# Nanobody mutations against a DUF559 domain-containing protein

Target, a DUF559 domain-containing protein from *Brachybacterium nesterenkovii*: MSHPVEVLCELAGMLGHADLVAAIDSTMSPSFALAGMTAERIRTHAETKGGFRHKRRLLSALADARPGVRSPGETFMRLILREAGFPEPEVAVEVWDPLARKRRYIDAGFREGNVGLEDDGDVHRVTRGAWRADEARRDGLATAGWVLRRMTGGDLPRPDAFLLRVRQAFLERGLDAPAPGDWRGRRLLVGAMDHEFSRRW

Starting nanobody binder, numbered sequentially along its chain: DVQLVESGGGVVQPGGSLRLSCVASGYTSGLNFIGWYRQAPGKEREKVAHILKDGILWYADSAKGRFTISRDESKNTVYLQMNSLRPEDTAAYYCRAIDASLEKTYWGQGTLVTVSS

Co-folded model of the target and the binder:
């Protein structure tokens, strides 16, 4: 069986930067975690291996990779925000839901202002039970003082409207945010294939 | 426009307490955020605490457990109660307000806090 890190090394020759970051995030995902897979293990393997061109690409993507990510859309949301000039969000923010009396996780967020970010892949509209559960979750998070901003299907290739909504939440919460001119006219997600098809694993 | 006037600064010994006040006047109904900042000589201004329109509070690590932000809406006043003061708390303290819908920020003129033996 191929070593998991060898697969990443091969993908470094095939994928653009954003897709490679998403692939690395996937190896550290709670849903698909490989036993003992960490950024340190990936770095050590890459640093002892030949292939200077692919090595540099892999190490660059590894610097942007984070544990706890559950989908490529979450990776891309994080990368778009950072490239636009926002601070990097915390991944998988744990919040106590006082209505349901349990822990909830927001895809990414900012605790200073209770601003939560979510990649809405339309999964919540599949069944009535899923829709009711999502509504209850939103209510609990709002009662805990969180404002949520959702990235939807059309936002990934054209993120301006999403970024404006995040910016407004930042301003309402007293957080420093980039001006629209800091991100407009720039390519915010470099090295991803068709964004609509790459949002899902 | 909004005007902010701070008061309550002064000289205290280490371990002492002060209560700062920030009185807002003008068209204050659109304010989403009121916060306290401080700037020590030779240092950058830093946020100490804030209170949001919906009542959510935030404190910097240096302030947690010692400082309390609160609001009296009937007086359009936000307070910073500072207890267990240390010499490193010596700074000019500023009130900041934000109207997010107008994308306007307002600053007060500051009030000086000196903590010395």
């Amino acid at each position: 069986m191929s070593h998991p890190v060898e697969v990443l090394c091969e993908l470094a020759g095939m994928l653009g930067h954003a897709d490679l970051v998403a692939a690395i995030d996937s190896t550290m995902s709670p849903s698909f975690a490989l036993a003992g897979m960490t950024a340190e293990r990936i770095r050590t393997h890459a640093e002892t291996k030949g292939g200077f061109r692919h090595k540099r690409r892999l190490l660059s993507a590894l610097a942007d990779a984070r544990p706890g990510v559950r989908s490529p859309g979450e990776t891309f949301m994080r990368l778009i925000l950072r490239e636009a000039g926002f601070p990097e969000p915390e991944v998988a923010v744990e919040v106590w839901d006082p209505l349901a009396r349990k822990r909830r996780y927001i895809d990414a967020g900012f605790r200073e202002g209770n601003v939560g970010l979510e990649d809405d892949g339309d999964v919540h509209r599949v069944t009535r039970g899923a829709w009711r559960a999502d509504e209850a979750r939103r209510d609990g998070l709002a009662t805990a003082g969180w404002v949520l901003r959702r990235m939807t299907g059309g936002d990934l290739p054209r993120p301006d409207a999403f970024l404006l909504r995040v910016r407004q939440a930042f301003l309402e919460r007293g957080l420093d945010a980039p001006a629209p001119g800091d991100w407009r006219g720039r390519r915010l997600l470099v090295g991803a294939m068709d964004h609509e098809f790459s949002r899902r694993w | 426009d909004v005007q902010l006037v701070e008061s309550g600064g002064g000289v205290v010994q280490p371990g002492g307490s002060l209560r700062l006040s920030c009185v807002a006047s003008g068209y204050t109904s659109g304010l989403n955020f009121i916060g306290w900042y401080r700037q020590a000589p030779g240092k950058e201004r830093e946020k100490v605490a804030h209170i949001l329109k919906d009542g959510i509070l935030w404190y910097a690590d240096s302030a947690k457990g010692r400082f309390t932000i609160s609001r009296d809406e009937s007086k359009n006043t936000v307070y910073l109660q500072m207890n267990s003061l240390r010499p490193e708390d010596t700074a000019a303290y500023y009130c900041r307000a934000i109207d997010a819908s107008l994308e306007k920020t307002y600053w007060g003129q500051g009030t000086l806090v000196t903590v010395s033996s």

All structures and binding effects described here are computed predictions, not measurements.

## Round 1: F33→L

F33→L is predicted to impair binding severely. In the starting design, our first template, F33 in CDR1 rests against the target's loop residue G174. The leucine variant has no reliable docked position. Glycine leaves the backbone exposed, and a flat ring may cover it better than a branched side chain. The template keeps F33.

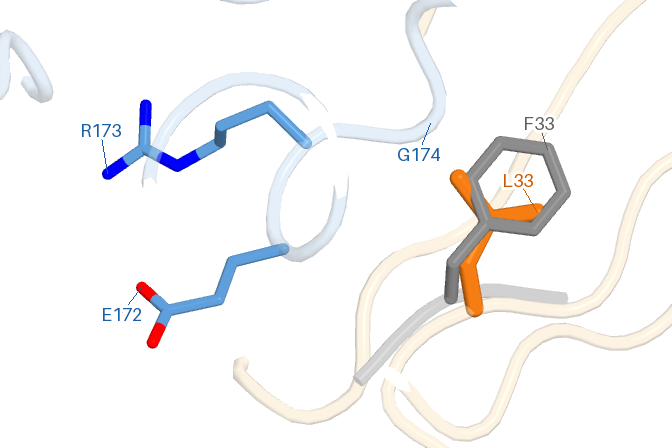
F33→L beside target E172, R173 and G174, with the old side chain gray, the new one orange and target residues blue. Each close-up shows one of several predicted models, with close polar atoms joined by dashes; only those that persist from model to model count as bonds in the text.

## Round 2: F33→W and S101→T

Carrying F33→W and S101→T, the modelled complex appears less stable than the template. Binder F33 lies on target G174, while S101 in CDR3 only grazes target Q168. The variant cannot be placed with confidence. Tryptophan may be too bulky here, but threonine could share the blame. Neither is kept.

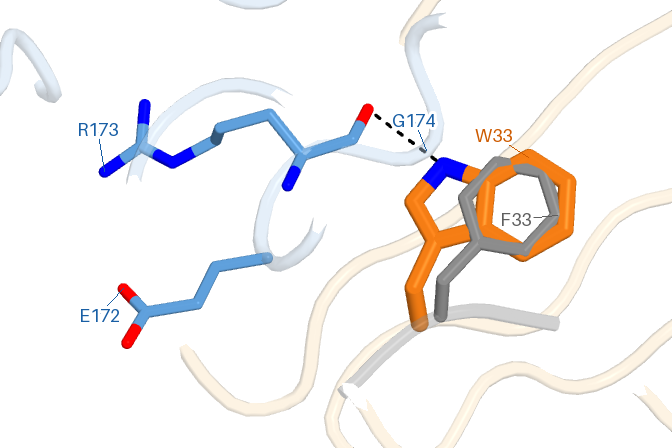
F33→W with target E172, R173 and G174.

## Round 3: I98→Y and A100→R

Introduced into the template, I98→Y and A100→R produce a predicted gain in binding. Both sit in CDR3. I98 touched target G174, whereas Y98 lies against target L171 and E172 and hydrogen-bonds to Q168, all in a helix. A100 touched L171 and E172; R100 stays against E172 and adds a salt bridge to it.

Elsewhere, binder K47 gains a hydrogen bond to the G174 backbone, and binder E103 loses its salt bridge to target R167 and its contact with L171. The new polar pairings plausibly outweigh those losses, though neither mutation can be credited alone. Both enter the template.

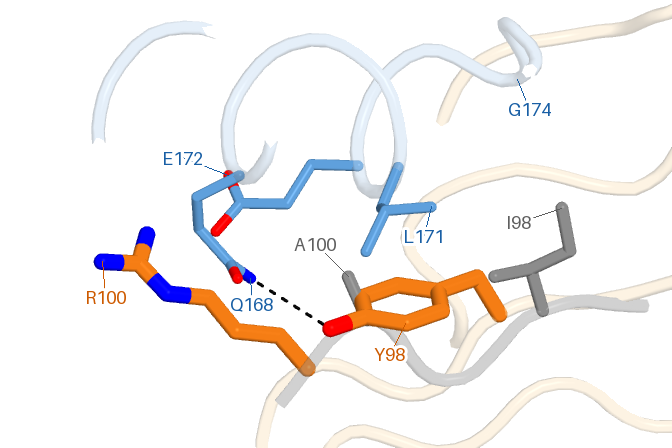
I98→Y and A100→R with target Q168, L171, E172 and G174.

## Round 4: I56→Q and W58→H

The CDR2 pair I56→Q and W58→H is worth a look, because it sharply impairs predicted binding. Q56 touches target G145, as isoleucine did. H58 keeps tryptophan's contact with target E112 and adds hydrogen bonds to the backbone of R111 and E112.

Binder K47, however, loses its salt bridge to E112 and trades its bond to the G174 backbone for one to the R173 backbone. Binder N32 leaves target E172, while binder F33 reaches R173 and Y37 bonds to the G174 backbone. The new bonds apparently fail to compensate for the lost charge pair and smaller ring. The template stands.

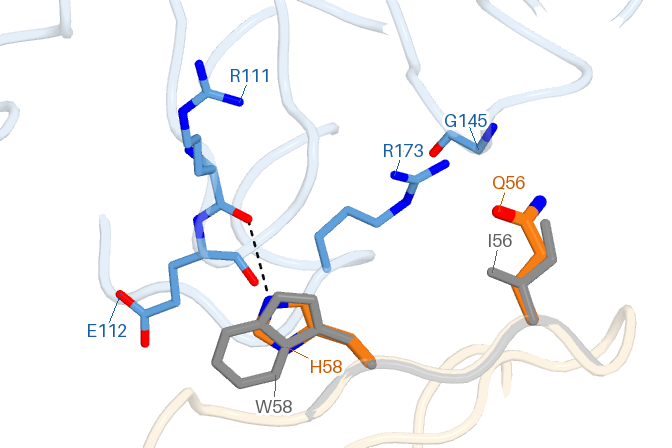
I56→Q and W58→H with target R111, E112, G145 and R173, the old binder laid onto the new pose.

## Round 5: R96→M and R100→H

Annotation for R96→M with R100→H: strongly affinity-reducing, as predicted. In the template, these CDR3 arginines form salt bridges, R96 with target D176 and R100 with target E172. The variant finds no dependable binding mode. Methionine is neutral and histidine mostly so, which suggests that losing positive charge opposite these acids is costly. Both arginines stay.

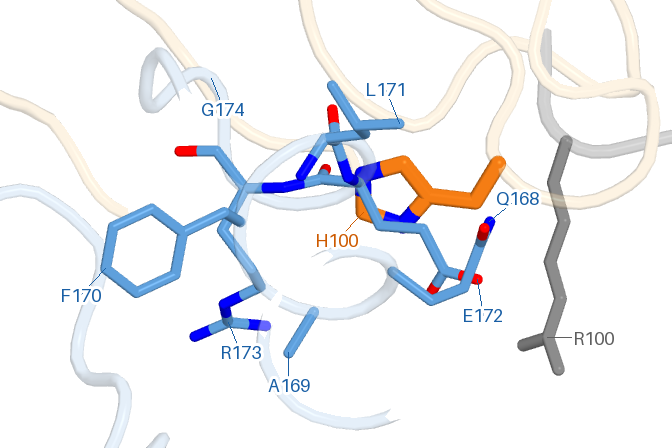
R100→H near target Q168 and L171 through G174, the variant laid onto the earlier design's pose.

## Round 6: W58→F and R96→Y

Swapping in W58→F and R96→Y is expected to leave the nanobody a much weaker binder. F58 still leans on target E112, though with a smaller ring. Y96 gives up arginine's salt bridge to target D176 and only brushes G174. Either the reduced surface or the missing charge could be responsible. Both mutations are dropped.

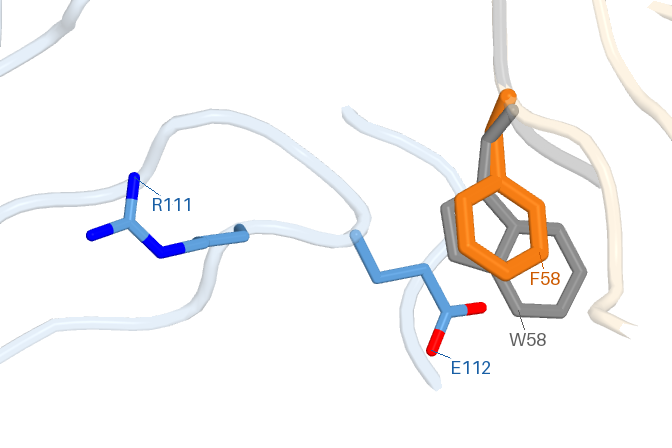
W58→F with target R111 and E112.

## Round 7: N32→S

N32→S appears to improve binding in the model. Asparagine at this CDR1 position simply sat against target E172. Serine keeps that contact and adds a hydrogen bond to the E172 backbone, probably because its shorter side chain fits close to the helix. With no accompanying mutation, the gain belongs to S32, which joins the template.

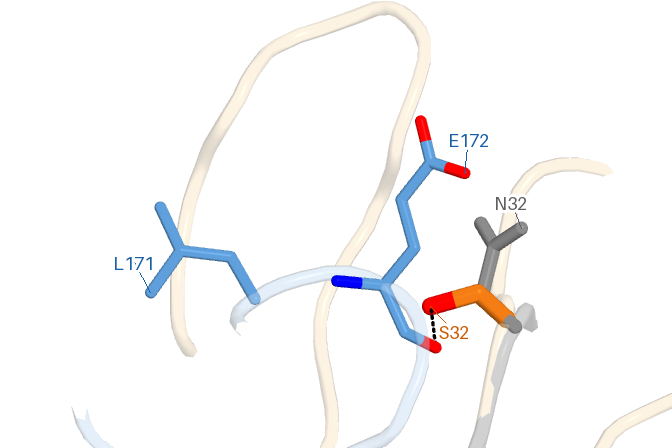
N32→S with target L171 and E172.

## Round 8: S32→D and L52→D

Carrying S32→D and L52→D, the complex is predicted to be far less stable than the template. Binder S32 bonded to the backbone of target E172, and L52 in CDR2 lay against target R173. The variant's placement is uncertain. D32 may be repelled by E172, and D52 removes a nonpolar surface from beside the arginine. The template is unchanged.

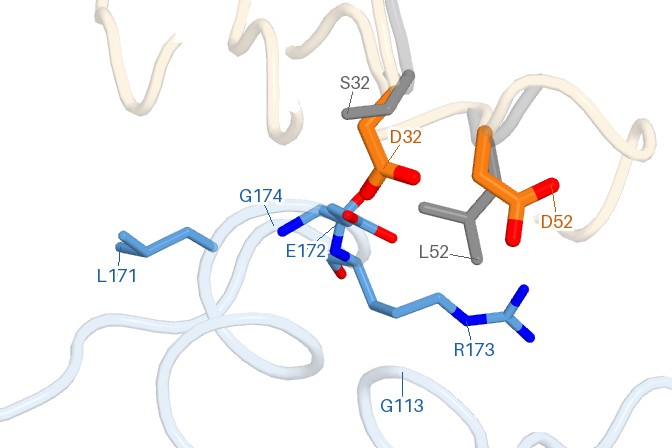
S32→D and L52→D with target G113, E172 and R173, the variant laid onto the earlier design's pose.

## Round 9: L52→F and R96→H

Introduced into the template, L52→F and R96→H produce a large loss in predicted binding. Binder L52 contacted target R173, and R96 paired with target D176. No trustworthy arrangement emerges for the variant. Phenylalanine may crowd the space leucine fills, and histidine is a poor substitute for arginine's reach and charge. Neither is carried forward.

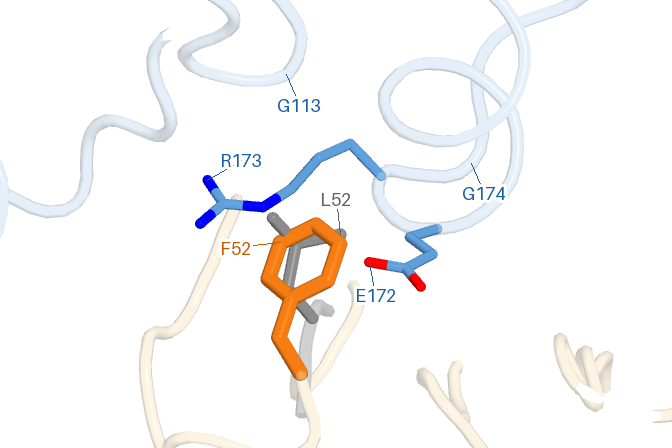
L52→F with target G113, E172, R173 and G174.

## Round 10: D54→E and I56→N

D54→E with I56→N, both in CDR2, deserves a look because the pair improves computed binding. The longer E54 preserves aspartate's salt bridge to target R173 and also reaches G145. N56 leaves isoleucine's contact with G145, settles against the target's strand residue N114 and hydrogen-bonds to the A144 backbone. The two seem complementary, with one taking over the contact the other vacates.

Binder F33 also gains contact with R173, and Y98 hydrogen-bonds to target Q168. The salt bridge from binder R96 to target D176 disappears, so a gain is possible without it. Both mutations enter the template.

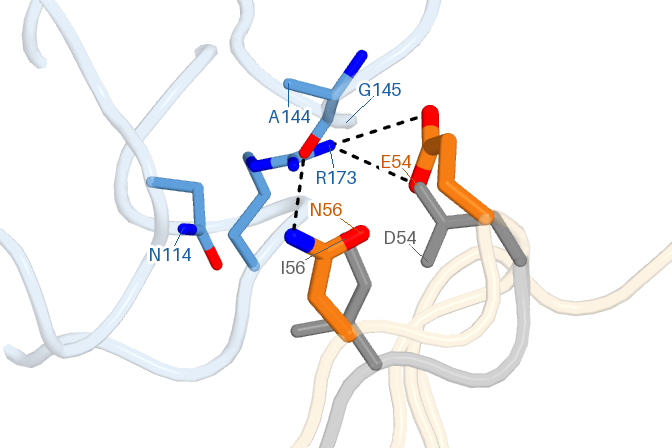
D54→E and I56→N with target N114, A144, G145 and R173.

## Round 11: I34→M

Annotation for I34→M: predicted to be about affinity-neutral. Neither side chain at this CDR1 position makes lasting contact with the target, which probably explains why the exchange matters so little. The template retains I34.

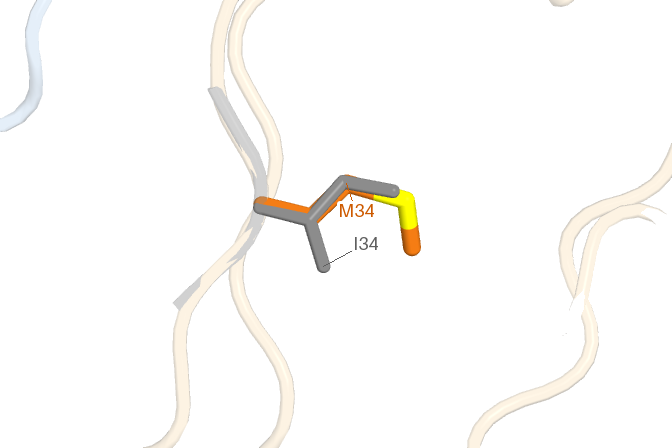
I34→M, with no target residue close enough to draw.

## Round 12: F33→T and L52→E

Swapping in F33→T and L52→E leaves a nanobody predicted to bind much more weakly. Binder F33 covered target R173 and G174, and L52 touched target G113 and R173. In a shifted pose, T33 hydrogen-bonds to the side chain and backbone of target E172, and E52 forms a salt bridge with R173.

Binder S32 exchanges its close fit and backbone bond at E172 for a side-chain bond. Binder Y37 touches and bonds to G174, while K47 loses its salt bridge to target E112. As in round 4, new polar contacts do not seem to repay the disruption. Both mutations are discarded.

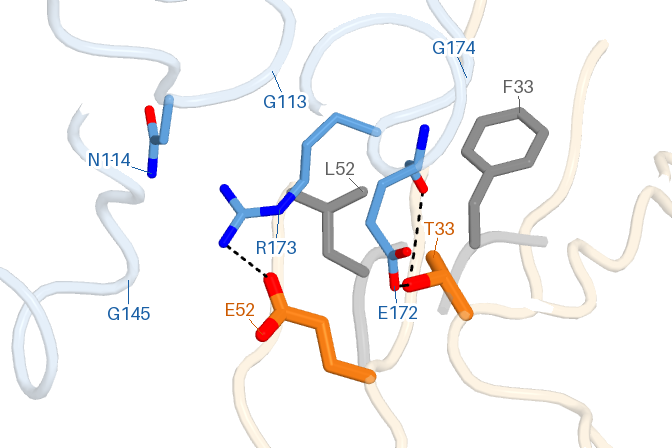
F33→T and L52→E with target G113, E172, R173 and G174.

## Round 13: T28→I

T28→I appears to have essentially no effect on modelled binding. Neither residue at this CDR1 position consistently touches the target. A hydrogen bond appears between binder N56 and target N114, without an overall benefit. T28 stays.

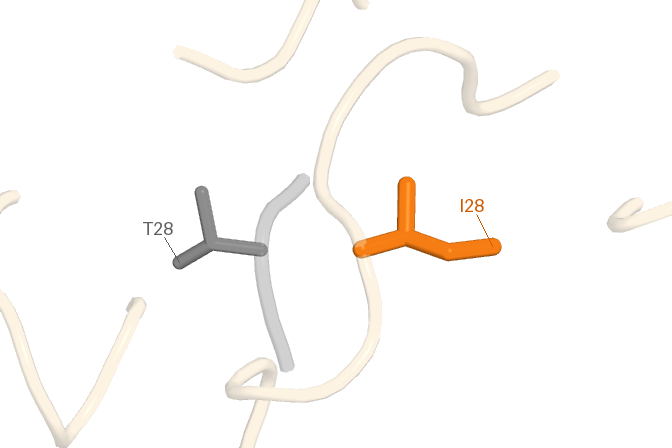
T28→I, the old binder laid onto the new pose, with no target residue close enough to draw.

## Round 14: F33→D and E103→N

Carrying F33→D and E103→N, the computed complex appears much less stable than the template. Binder F33 rested on target R173 and G174, whereas E103 in CDR3 only skimmed target Q168. The variant has no well-defined docking position. Given round 1, losing the ring is the likelier cause, although N103 is not tested alone. The template keeps both residues.

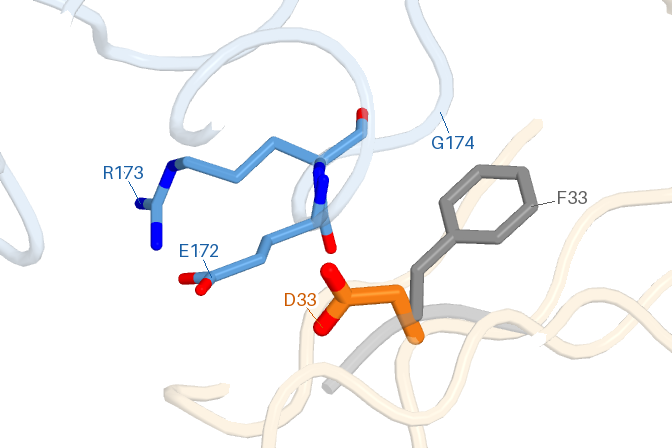
F33→D with target E172, R173 and G174, the variant laid onto the earlier design's pose.

## Round 15: E54→D and Y98→I

Introduced into the template, E54→D and Y98→I produce a steep predicted loss in binding. Each restores a starting residue. Binder E54 touched target G145 and paired with R173, while Y98 bonded to target Q168 and lay along L171 and E172. The variant cannot be docked reliably. The shorter side chains may no longer suit their neighbors N56 and R100, but their separate effects are unknown. Neither reversal is kept.

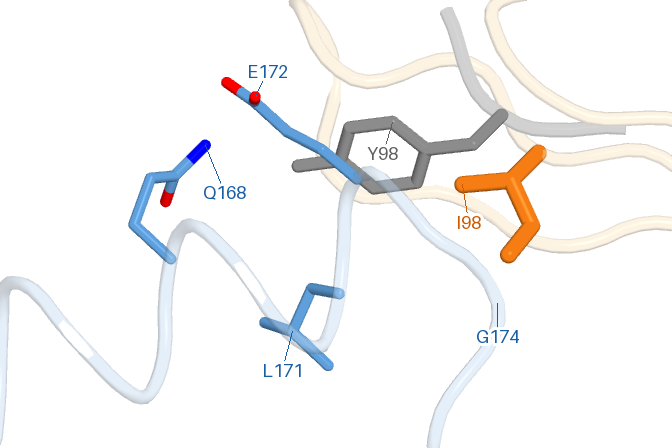
Y98→I with target Q168, L171, E172 and G174.

## The best design and what the target favors

The best design is the template from round 10, carrying N32→S, D54→E, I56→N, I98→Y and A100→R. It is predicted to bind far better than the starting nanobody, with a confidently modelled interface.

Final sequence: DVQLVESGGGVVQPGGSLRLSCVASGYTSGLSFIGWYRQAPGKEREKVAHILKEGNLWYADSAKGRFTISRDESKNTVYLQMNSLRPEDTAAYYCRAYDRSLEKTYWGQGTLVTVSS

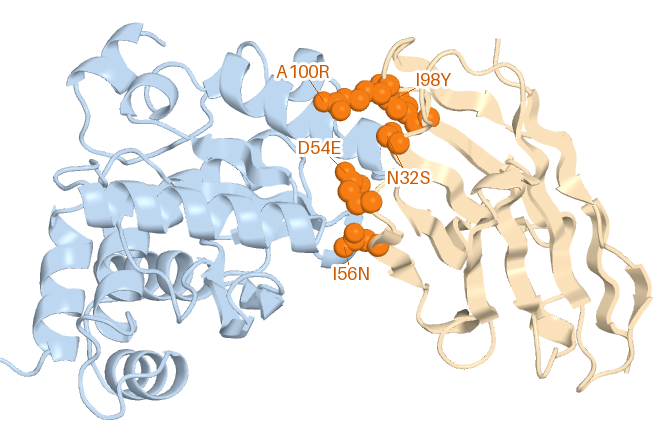
The whole final complex, with the target pale blue, the binder pale orange and side chains that differ from the start as orange spheres.

Along the target's stretch from Q168 to G174, the predictions favor close packing with well-placed polar groups. Binder position 32 suits a small serine that bonds to the E172 backbone. Position 33 suits phenylalanine over R173 and G174, where even leucine fares badly. Tyrosine at 98 and arginine at 100 are favored together, supplying a hydrogen bond to Q168, cover for L171 and a charge partner for E172.

In CDR2, the predictions favor leucine at 52 against target G113 and R173, and a long acidic residue at 54 to pair with R173. Alongside it, a short amide at 56 meets target N114 and the A144 backbone. Target E112 is held by binder W58, H50 and the framework's positively charged K47, although positions 47 and 50 are never varied.

The predictions argue against replacing F33, L52, W58 or R96, though the evidence for all but F33 comes only from paired mutations, and R96's salt bridge is absent from the final model. They also disfavor adding polar contacts at the expense of existing packing or the K47 salt bridge to target E112. The mutations tried at binder positions 28 and 34, which have no steady hold on the target, offer no predicted benefit.